The target was a MerR family transcriptional regulator from Chloroflexota, possibly just one domain of it: MDQNPGQDEPCYVISVAAKSVELHPQTLRRYEEIGLIKPARASGRRLYSPRDLECLRKINRLVNDLGVNLAGVEVILNMSERMEYLQEEMDRMQAEFEAEIERLRRELERS

The starting binder was a nanobody, numbered here sequentially along its chain: DVQLQASGGGSVQAGGSLRLSCVASQNIIGRGATGWYRQVPGSQRERVALIFQEDIKYAGSVEGRFTISRDNAKNSIYLQMNNLKPEDSAVYYCRARWLGEYWGQGTQVTVSS

Co-folded model of the target and the binder:
Amino acid sequence: MDQNPGQDEPCYVISVAAKSVELHPQTLRRYEEIGLIKPARASGRRLYSPRDLECLRKINRLVNDLGVNLAGVEVILNMSERMEYLQEEMDRMQAEFEAEIERLRRELERS
Amino acid sequence: DVQLQASGGGSVQAGGSLRLSCVASQNIIGRGATGWYRQVPGSQRERVALIFQEDIKYAGSVEGRFTISRDNAKNSIYLQMNNLKPEDSAVYYCRARWLGEYWGQGTQVTVSS
Repeated sequence: MDQNPGQDEPCYVISVAAKSVELHPQTLRRYEEIGLIKPARASGRRLYSPRDLECLRKINRLVNDLGVNLAGVEVILNMSERMEYLQEEMDRMQAEFEAEIERLRRELERS
Repeated sequence: DVQLQASGGGSVQAGGSLRLSCVASQNIIGRGATGWYRQVPGSQRERVALIFQEDIKYAGSVEGRFTISRDNAKNSIYLQMNNLKPEDSAVYYCRARWLGEYWGQGTQVTVSS
């Protein structure tokens, strides 16, 4: 049942990771160099987690299926994270408004 | 195994201070929203503090007493907790986001009156 720790566990060396996502090891090194992925290090070797592989597959789809260059991939990933942040803040704001409405409703019902 | 490791908890008397640390094994602290949450047994986790780019948010109950900070070079975030109150007692979890969500194992903070 501990699926979350396993998904983030660094366990694939670069040759296995590259084969799994159908990319060349040099492509994975380039993605690390520009900051799109940060594999763990053990004994001087890169180790990729299952989440790293999922990220690599997403990048590969953007580049190979949609023709997006790597600068565009970086922008898309950062925009996605900002959208998630804004969605979370909107959800919190909505919850705060609903709580205040409920508080006021209870105050009106005290009579 | 653990992507985020929280530490620095402990027991302290009311009015005291503690500094929590959270270290990520991946370079994600400066990329997405990162923060501290706390949970009392039987309750839902509540957000205590969050930092994303230039935005910092605090829960109203801790504003003015707690300060979140980050060190991107060390893949770390911190929570400086001053003027602690018994109601601050909880397990504190760090959370980081970058193309997914990661949680630390938690560190216990106990504030005695």

The site was largely helical, with a run of target glutamates flanking Arg82 and Tyr85. The binder's CDR2 met those two residues, CDR3 lay against target Leu77 and paired arginines with Glu81 and Glu88, and CDR1 reached target Gly35 and Glu74. All structures and binding outcomes were computed, not measured in the lab. Each trial mutated the reference, the best binder up to that point.

## Trial 1

For p.Gln53Gly/p.Asp55Asn/p.Glu101Ser, the predicted consequence for complex formation was a loss. In CDR2, Gln53 had hydrogen-bonded to target Arg82 and Asp55 to target Tyr85, while Glu101 in CDR3 had no stable partner. The variant could not be placed reliably. Removing the Gln53 side chain was a plausible cause, though not an isolated one.

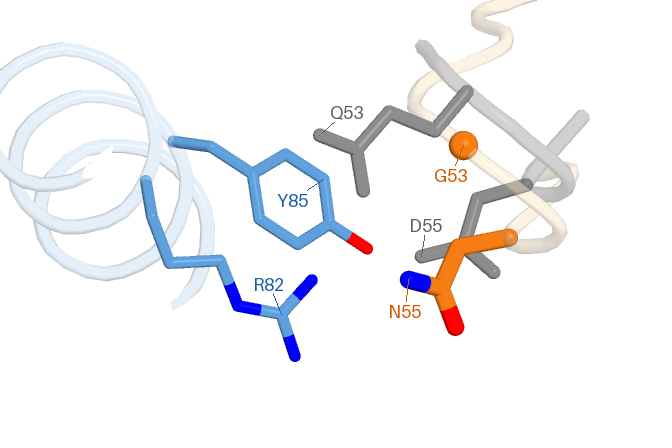
Binder p.Asp55Asn and p.Gln53Gly near target Arg82 and Tyr85, with old side chains gray, new ones orange and target residues blue. In every panel, a dashed line is a polar contact in that particular model; the text follows the consensus of the predictions, so the two can differ.

## Trial 2

The call for p.Phe52Tyr/p.Arg97His/p.Leu99His was that predicted binding went up, making this the reference. In CDR2, Tyr52 kept the phenylalanine's packing against target Arg82 and Tyr85 and added a hydrogen bond to the Arg82 backbone. In CDR3, His97 traded a salt bridge with target Glu81 for hydrogen bonds to Glu81 and Glu84. His99 preserved the leucine's contacts and gained a hydrogen bond to the target Leu77 backbone. Rings that both pack and donate hydrogen bonds seemed to suit this surface, though their separate contributions were unresolved.

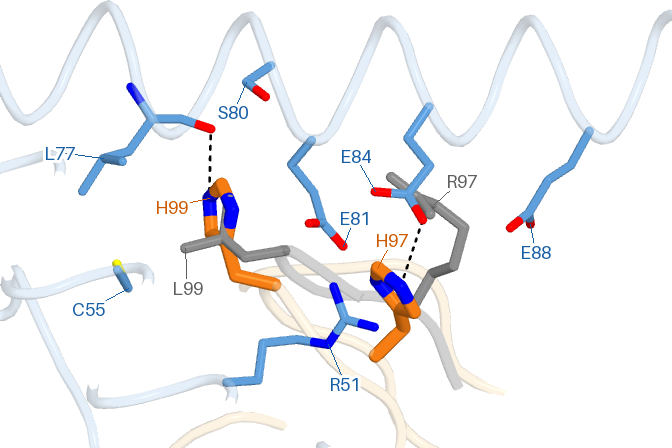
Binder p.Leu99His and p.Arg97His with target Leu77, Glu81 and Glu84.

## Trial 3

The p.Arg31Pro/p.Glu101Gln/p.Tyr102Phe variant showed better predicted binding and became the reference. Arg31 in CDR1 had hydrogen-bonded to the target Gly35 backbone but sat near the like-charged Lys38; proline merely grazed target Asn78. In CDR3, two marginal positions engaged: Gln101 lay against target Asp8 with a backbone hydrogen bond, and Phe102 rested on target Lys38. Binder Trp98 also gained target Leu36 and Lys38, and His99 gained target Cys55. Relieving charge repulsion at both Lys38 and Asp8 may have let the loops settle closer.

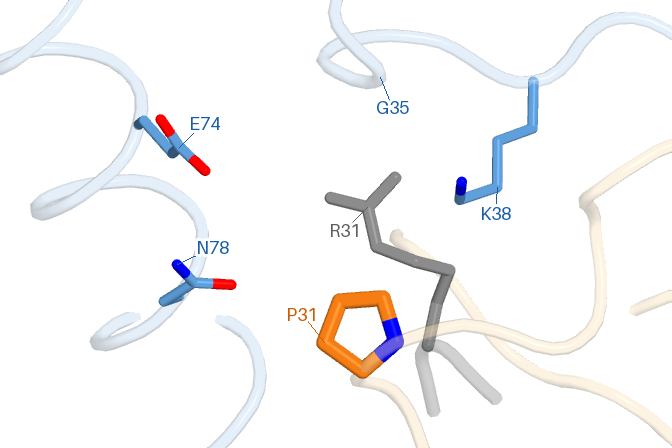
Binder p.Arg31Pro with target Gly35, Lys38, Glu74 and Asn78.

## Trial 4

With p.Gln53Val, the modelled consequence was a large loss. No dependable binding geometry emerged. Valine is short, branched and unable to reproduce the glutamine's hydrogen bond to target Arg82, so this single mutation suggested that the polar CDR2 contact mattered.

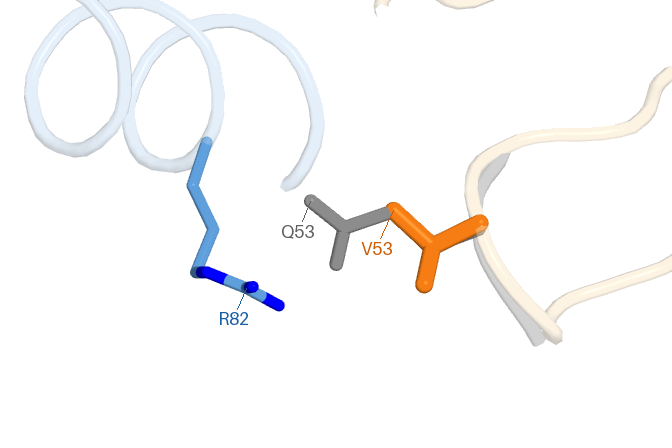
Binder p.Gln53Val, overlaid on the reference pose, beside target Arg82.

## Trial 5

For p.Pro31Leu/p.Leu50Tyr/p.Phe102Lys, predicted binding was sharply down. The variant's placement was uncertain. Lysine replaced a ring that had rested on target Lys38, inviting repulsion, and tyrosine may have crowded target Tyr85, where Leu50 of CDR2 had fitted. Pro31 had made little contact, and leucine's effect there could not be separated.

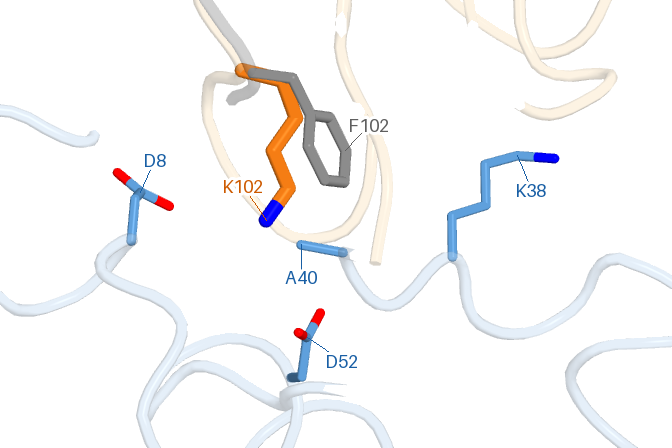
Binder p.Phe102Lys, overlaid on the reference pose, among target Asp8, Lys38, Ala40 and Asp52.

## Trial 6

The p.His97Arg/p.Gly100Ser/p.Phe102Leu variant showed much poorer predicted binding. These CDR3 mutations replaced the histidine bonded to target Glu81 and Glu84, the ring against target Lys38, and a glycine that only brushed target Asp8 and Arg51. No trustworthy complex resulted. Losing either ring, or the glycine's backbone freedom, could have been responsible.

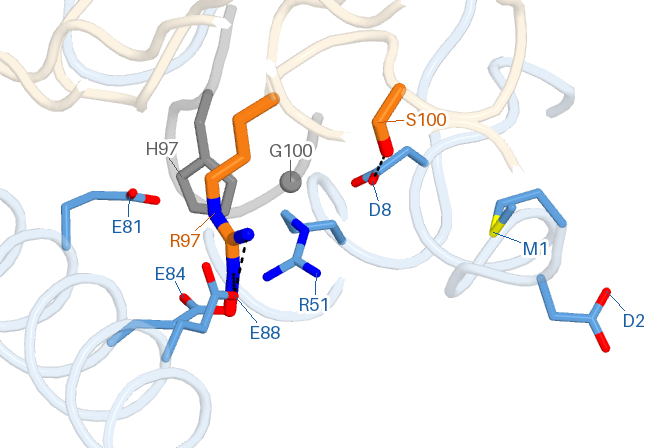
Binder p.His97Arg and p.Gly100Ser with target Asp8, Arg51, Glu81, Glu84 and Glu88.

## Trial 7

Under p.Tyr52Phe/p.His97Arg/p.His99Leu, complex formation suffered a large predicted loss. This undid trial 2, removing the side-chain hydrogen bonds to the target's Arg82 and Leu77 backbones and the histidine bonds to Glu81 and Glu84. The binder found no convincing position, although the starting design had carried the same three residues. Their effect therefore seemed to depend on the surrounding sequence.

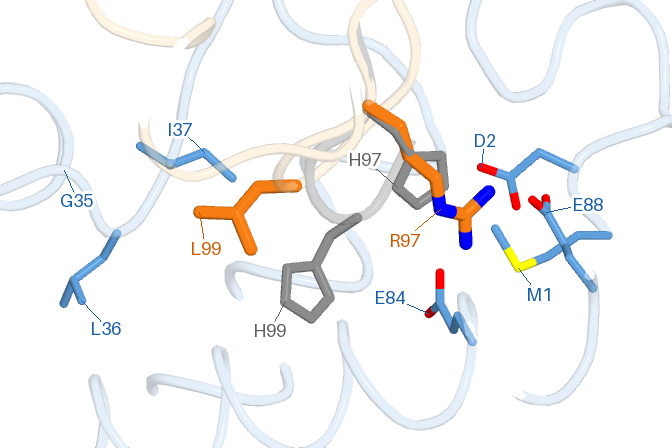
Binder p.His99Leu and p.His97Arg, overlaid on the reference pose, with target Leu36, Ile37, Glu84 and Glu88.

## Trial 8

The call on p.Gly32Asp was a steep fall in predicted binding. Gly32 in CDR1 had just skimmed target Glu81, and the variant's orientation was unresolved. Aspartate would have brought both bulk and negative charge beside that carboxylate, and either could explain the result.

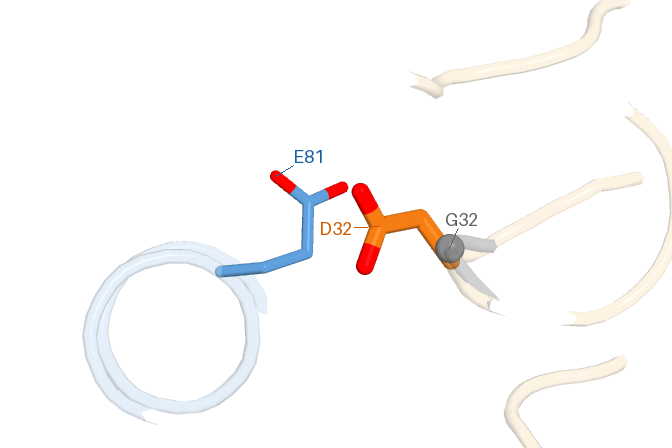
Binder p.Gly32Asp, overlaid on the reference pose, beside target Glu81.

## Trial 9

The p.His97Arg/p.His99Leu/p.Gln101Glu variant was predicted to bind far more poorly. Here the new contacts could be read. Arg97 formed salt bridges with target Glu81, Glu84 and Glu88, but Leu99, while still lying against target Leu77, lost the histidine's hydrogen bonds and its contacts with Cys55 and Ser80. Glu101 hardly reached target Asp8, consistent with repulsion, and binder Asn27, Asp55 and Trp98 also lost contacts. Extra salt bridges apparently could not make up for the looser fit.

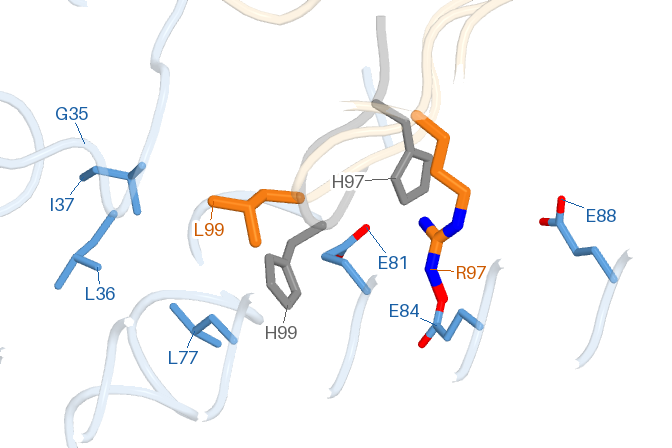
Binder p.His99Leu and p.His97Arg with target Leu36, Leu77, Glu81, Glu84 and Glu88.

## Trial 10

For p.Tyr52Leu/p.His97Lys/p.Phe102Ile, the computed consequence was a large loss. Three rings disappeared together: one against target Arg82 and Tyr85, one bonded to target Glu81 and Glu84, and one against target Lys38. No reliable arrangement remained. Lysine's favorable charge did not rescue the variant, perhaps because shape mattered more.

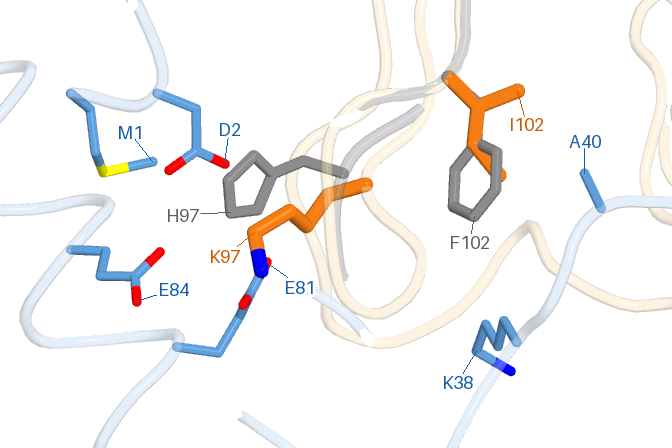
Binder p.His97Lys and p.Phe102Ile, overlaid on the reference pose, with target Lys38, Ala40, Glu81 and Glu84.

## Trial 11

With p.Gln101Tyr, predicted binding went far down. Glutamine had nestled against target Asp8 and bonded to it through its own backbone. Tyrosine could in principle keep that bond, yet the complex was poorly defined, suggesting that a bulky, rigid ring did not fit this part of CDR3.

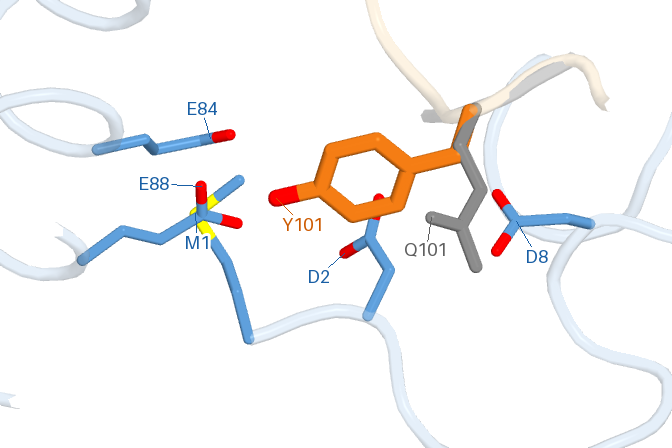
Binder p.Gln101Tyr, overlaid on the reference pose, with target Met1, Asp2, Asp8, Glu84 and Glu88.

## Trial 12

The p.Ile28Val variant showed much weaker predicted binding. Ile28 in CDR1 had leaned on target Lys38, and the valine variant could not be positioned with certainty. Shortening the side chain by one carbon may have loosened that contact or the loop itself, but the contacts alone did not explain so large an effect.

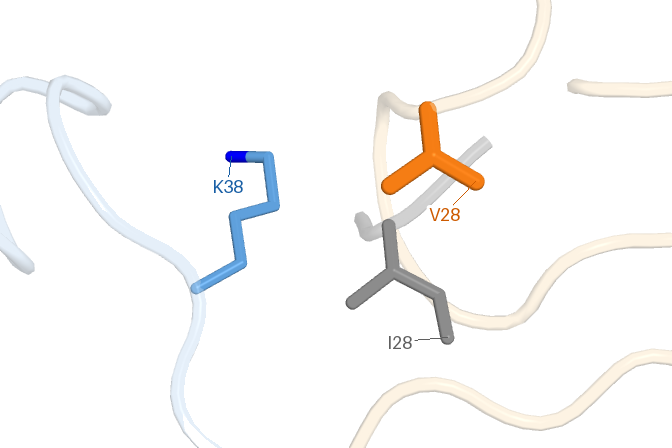
Binder p.Ile28Val beside target Lys38.

## Trial 13

For p.Pro31Ile, the predicted consequence was a gain, and it became the reference. Where proline had only grazed target Asn78, isoleucine lay against target Lys38, whose long aliphatic stem offers a hydrophobic surface. The binder's N-terminus also engaged: Val2 met target Lys38, and Asp1 made a backbone hydrogen bond to target Glu32 and a salt bridge to Arg41. The similarly hydrophobic leucine had fared badly in trial 5, but alongside two other mutations.

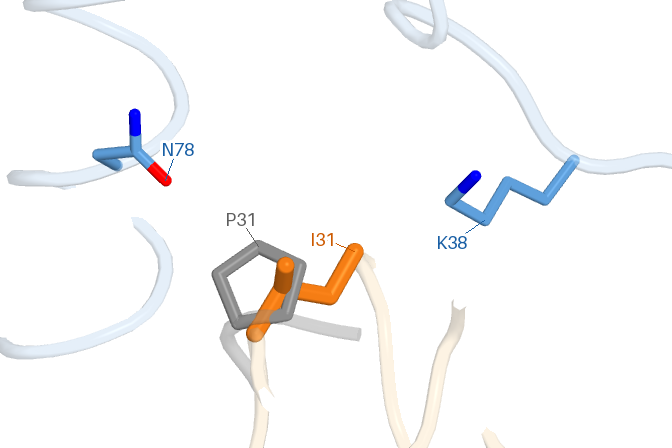
Binder p.Pro31Ile with target Lys38 and Asn78.

## Trial 14

The call for p.Asn27Glu was that predicted binding stayed about flat, so the reference kept asparagine. Both residues hydrogen-bonded to target Lys38 through their own backbone, which probably made the side chain at this CDR1 position unimportant. The added charge formed no salt bridge.

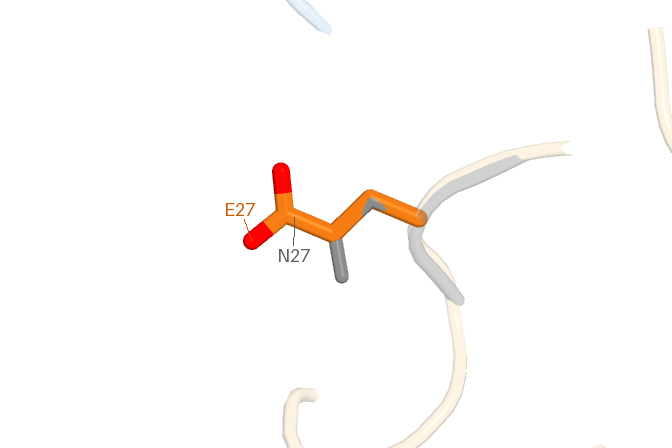
Binder p.Asn27Glu, with no target residue near enough to be drawn.

## Trial 15

The p.Ile31Pro/p.Thr34Ser/p.Gln53Tyr variant showed far poorer predicted binding. It gave up the isoleucine against target Lys38 and the glutamine bonded to target Arg82; Thr34 in CDR1 had no consistent partner. No credible placement emerged. Proline had been workable in an earlier reference, so suspicion fell on position 53, though the serine could not be excluded.

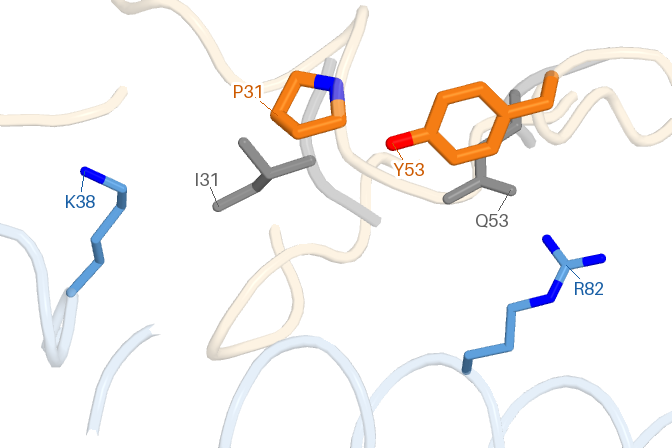
Binder p.Ile31Pro and p.Gln53Tyr with target Lys38 and Arg82.

## Trial 16

With p.His99Val/p.Gln101Glu/p.Phe102Tyr, the modelled consequence was a large loss. His99 had fitted among target Cys55, Leu77, Ser80 and Glu81, Gln101 had hydrogen-bonded to target Asp8, and Phe102 had covered target Lys38 and Ala40. The new complex was indeterminate. Valine probably underfilled the histidine's space and glutamate probably repelled Asp8, while the tyrosine's share remained unknown.

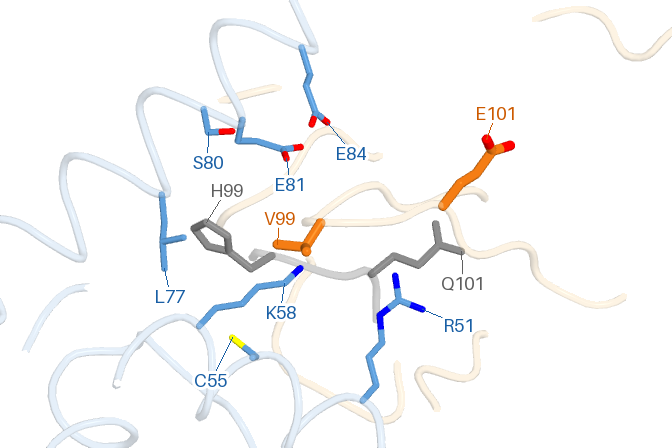
Binder p.His99Val and p.Gln101Glu with target Cys55, Leu77, Ser80 and Glu81.

## The resulting design

The best design came from trial 13 and carried p.Arg31Ile/p.Phe52Tyr/p.Arg97His/p.Leu99His/p.Glu101Gln/p.Tyr102Phe. It had a confidently modelled interface and far better predicted binding than the start.

Its sequence was: DVQLQASGGGSVQAGGSLRLSCVASQNIIGIGATGWYRQVPGSQRERVALIYQEDIKYAGSVEGRFTISRDNAKNSIYLQMNNLKPEDSAVYYCRAHWHGQFWGQGTQVTVSS

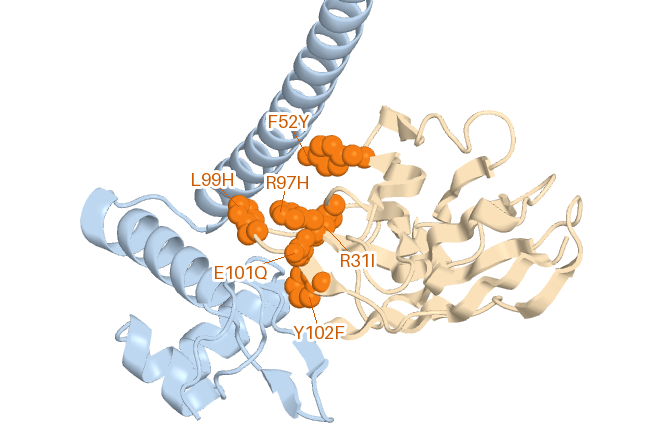
The whole final complex, with the target pale blue, the binder pale orange and side chains that differ from the start as orange spheres.

The predictions favored uncharged packing around target Lys38, supplied by binder Ile28, Ile31, Trp98 and Phe102. Along the target surface from Leu77 to Glu84, they favored histidines at binder positions 97 and 99, combining fit with hydrogen bonding. Target Arg82 and Tyr85 were best served by binder Tyr52 and the polar Gln53, supported by Leu50 and Asp55, and target Asp8 by the neutral amide of Gln101. Binder Arg47 and Arg95 retained salt bridges to target Glu89 and Glu88, but were never varied.

The predictions argued against positive charge beside target Lys38, acids facing target Asp8 or Glu81, a bulky ring at binder position 101, shortening Ile28 and replacing Gln53. The evidence was most direct for binder positions 28, 31, 32, 53 and 101, each mutated alone; the preferences at 52, 97, 99 and 102 rested on combined mutations.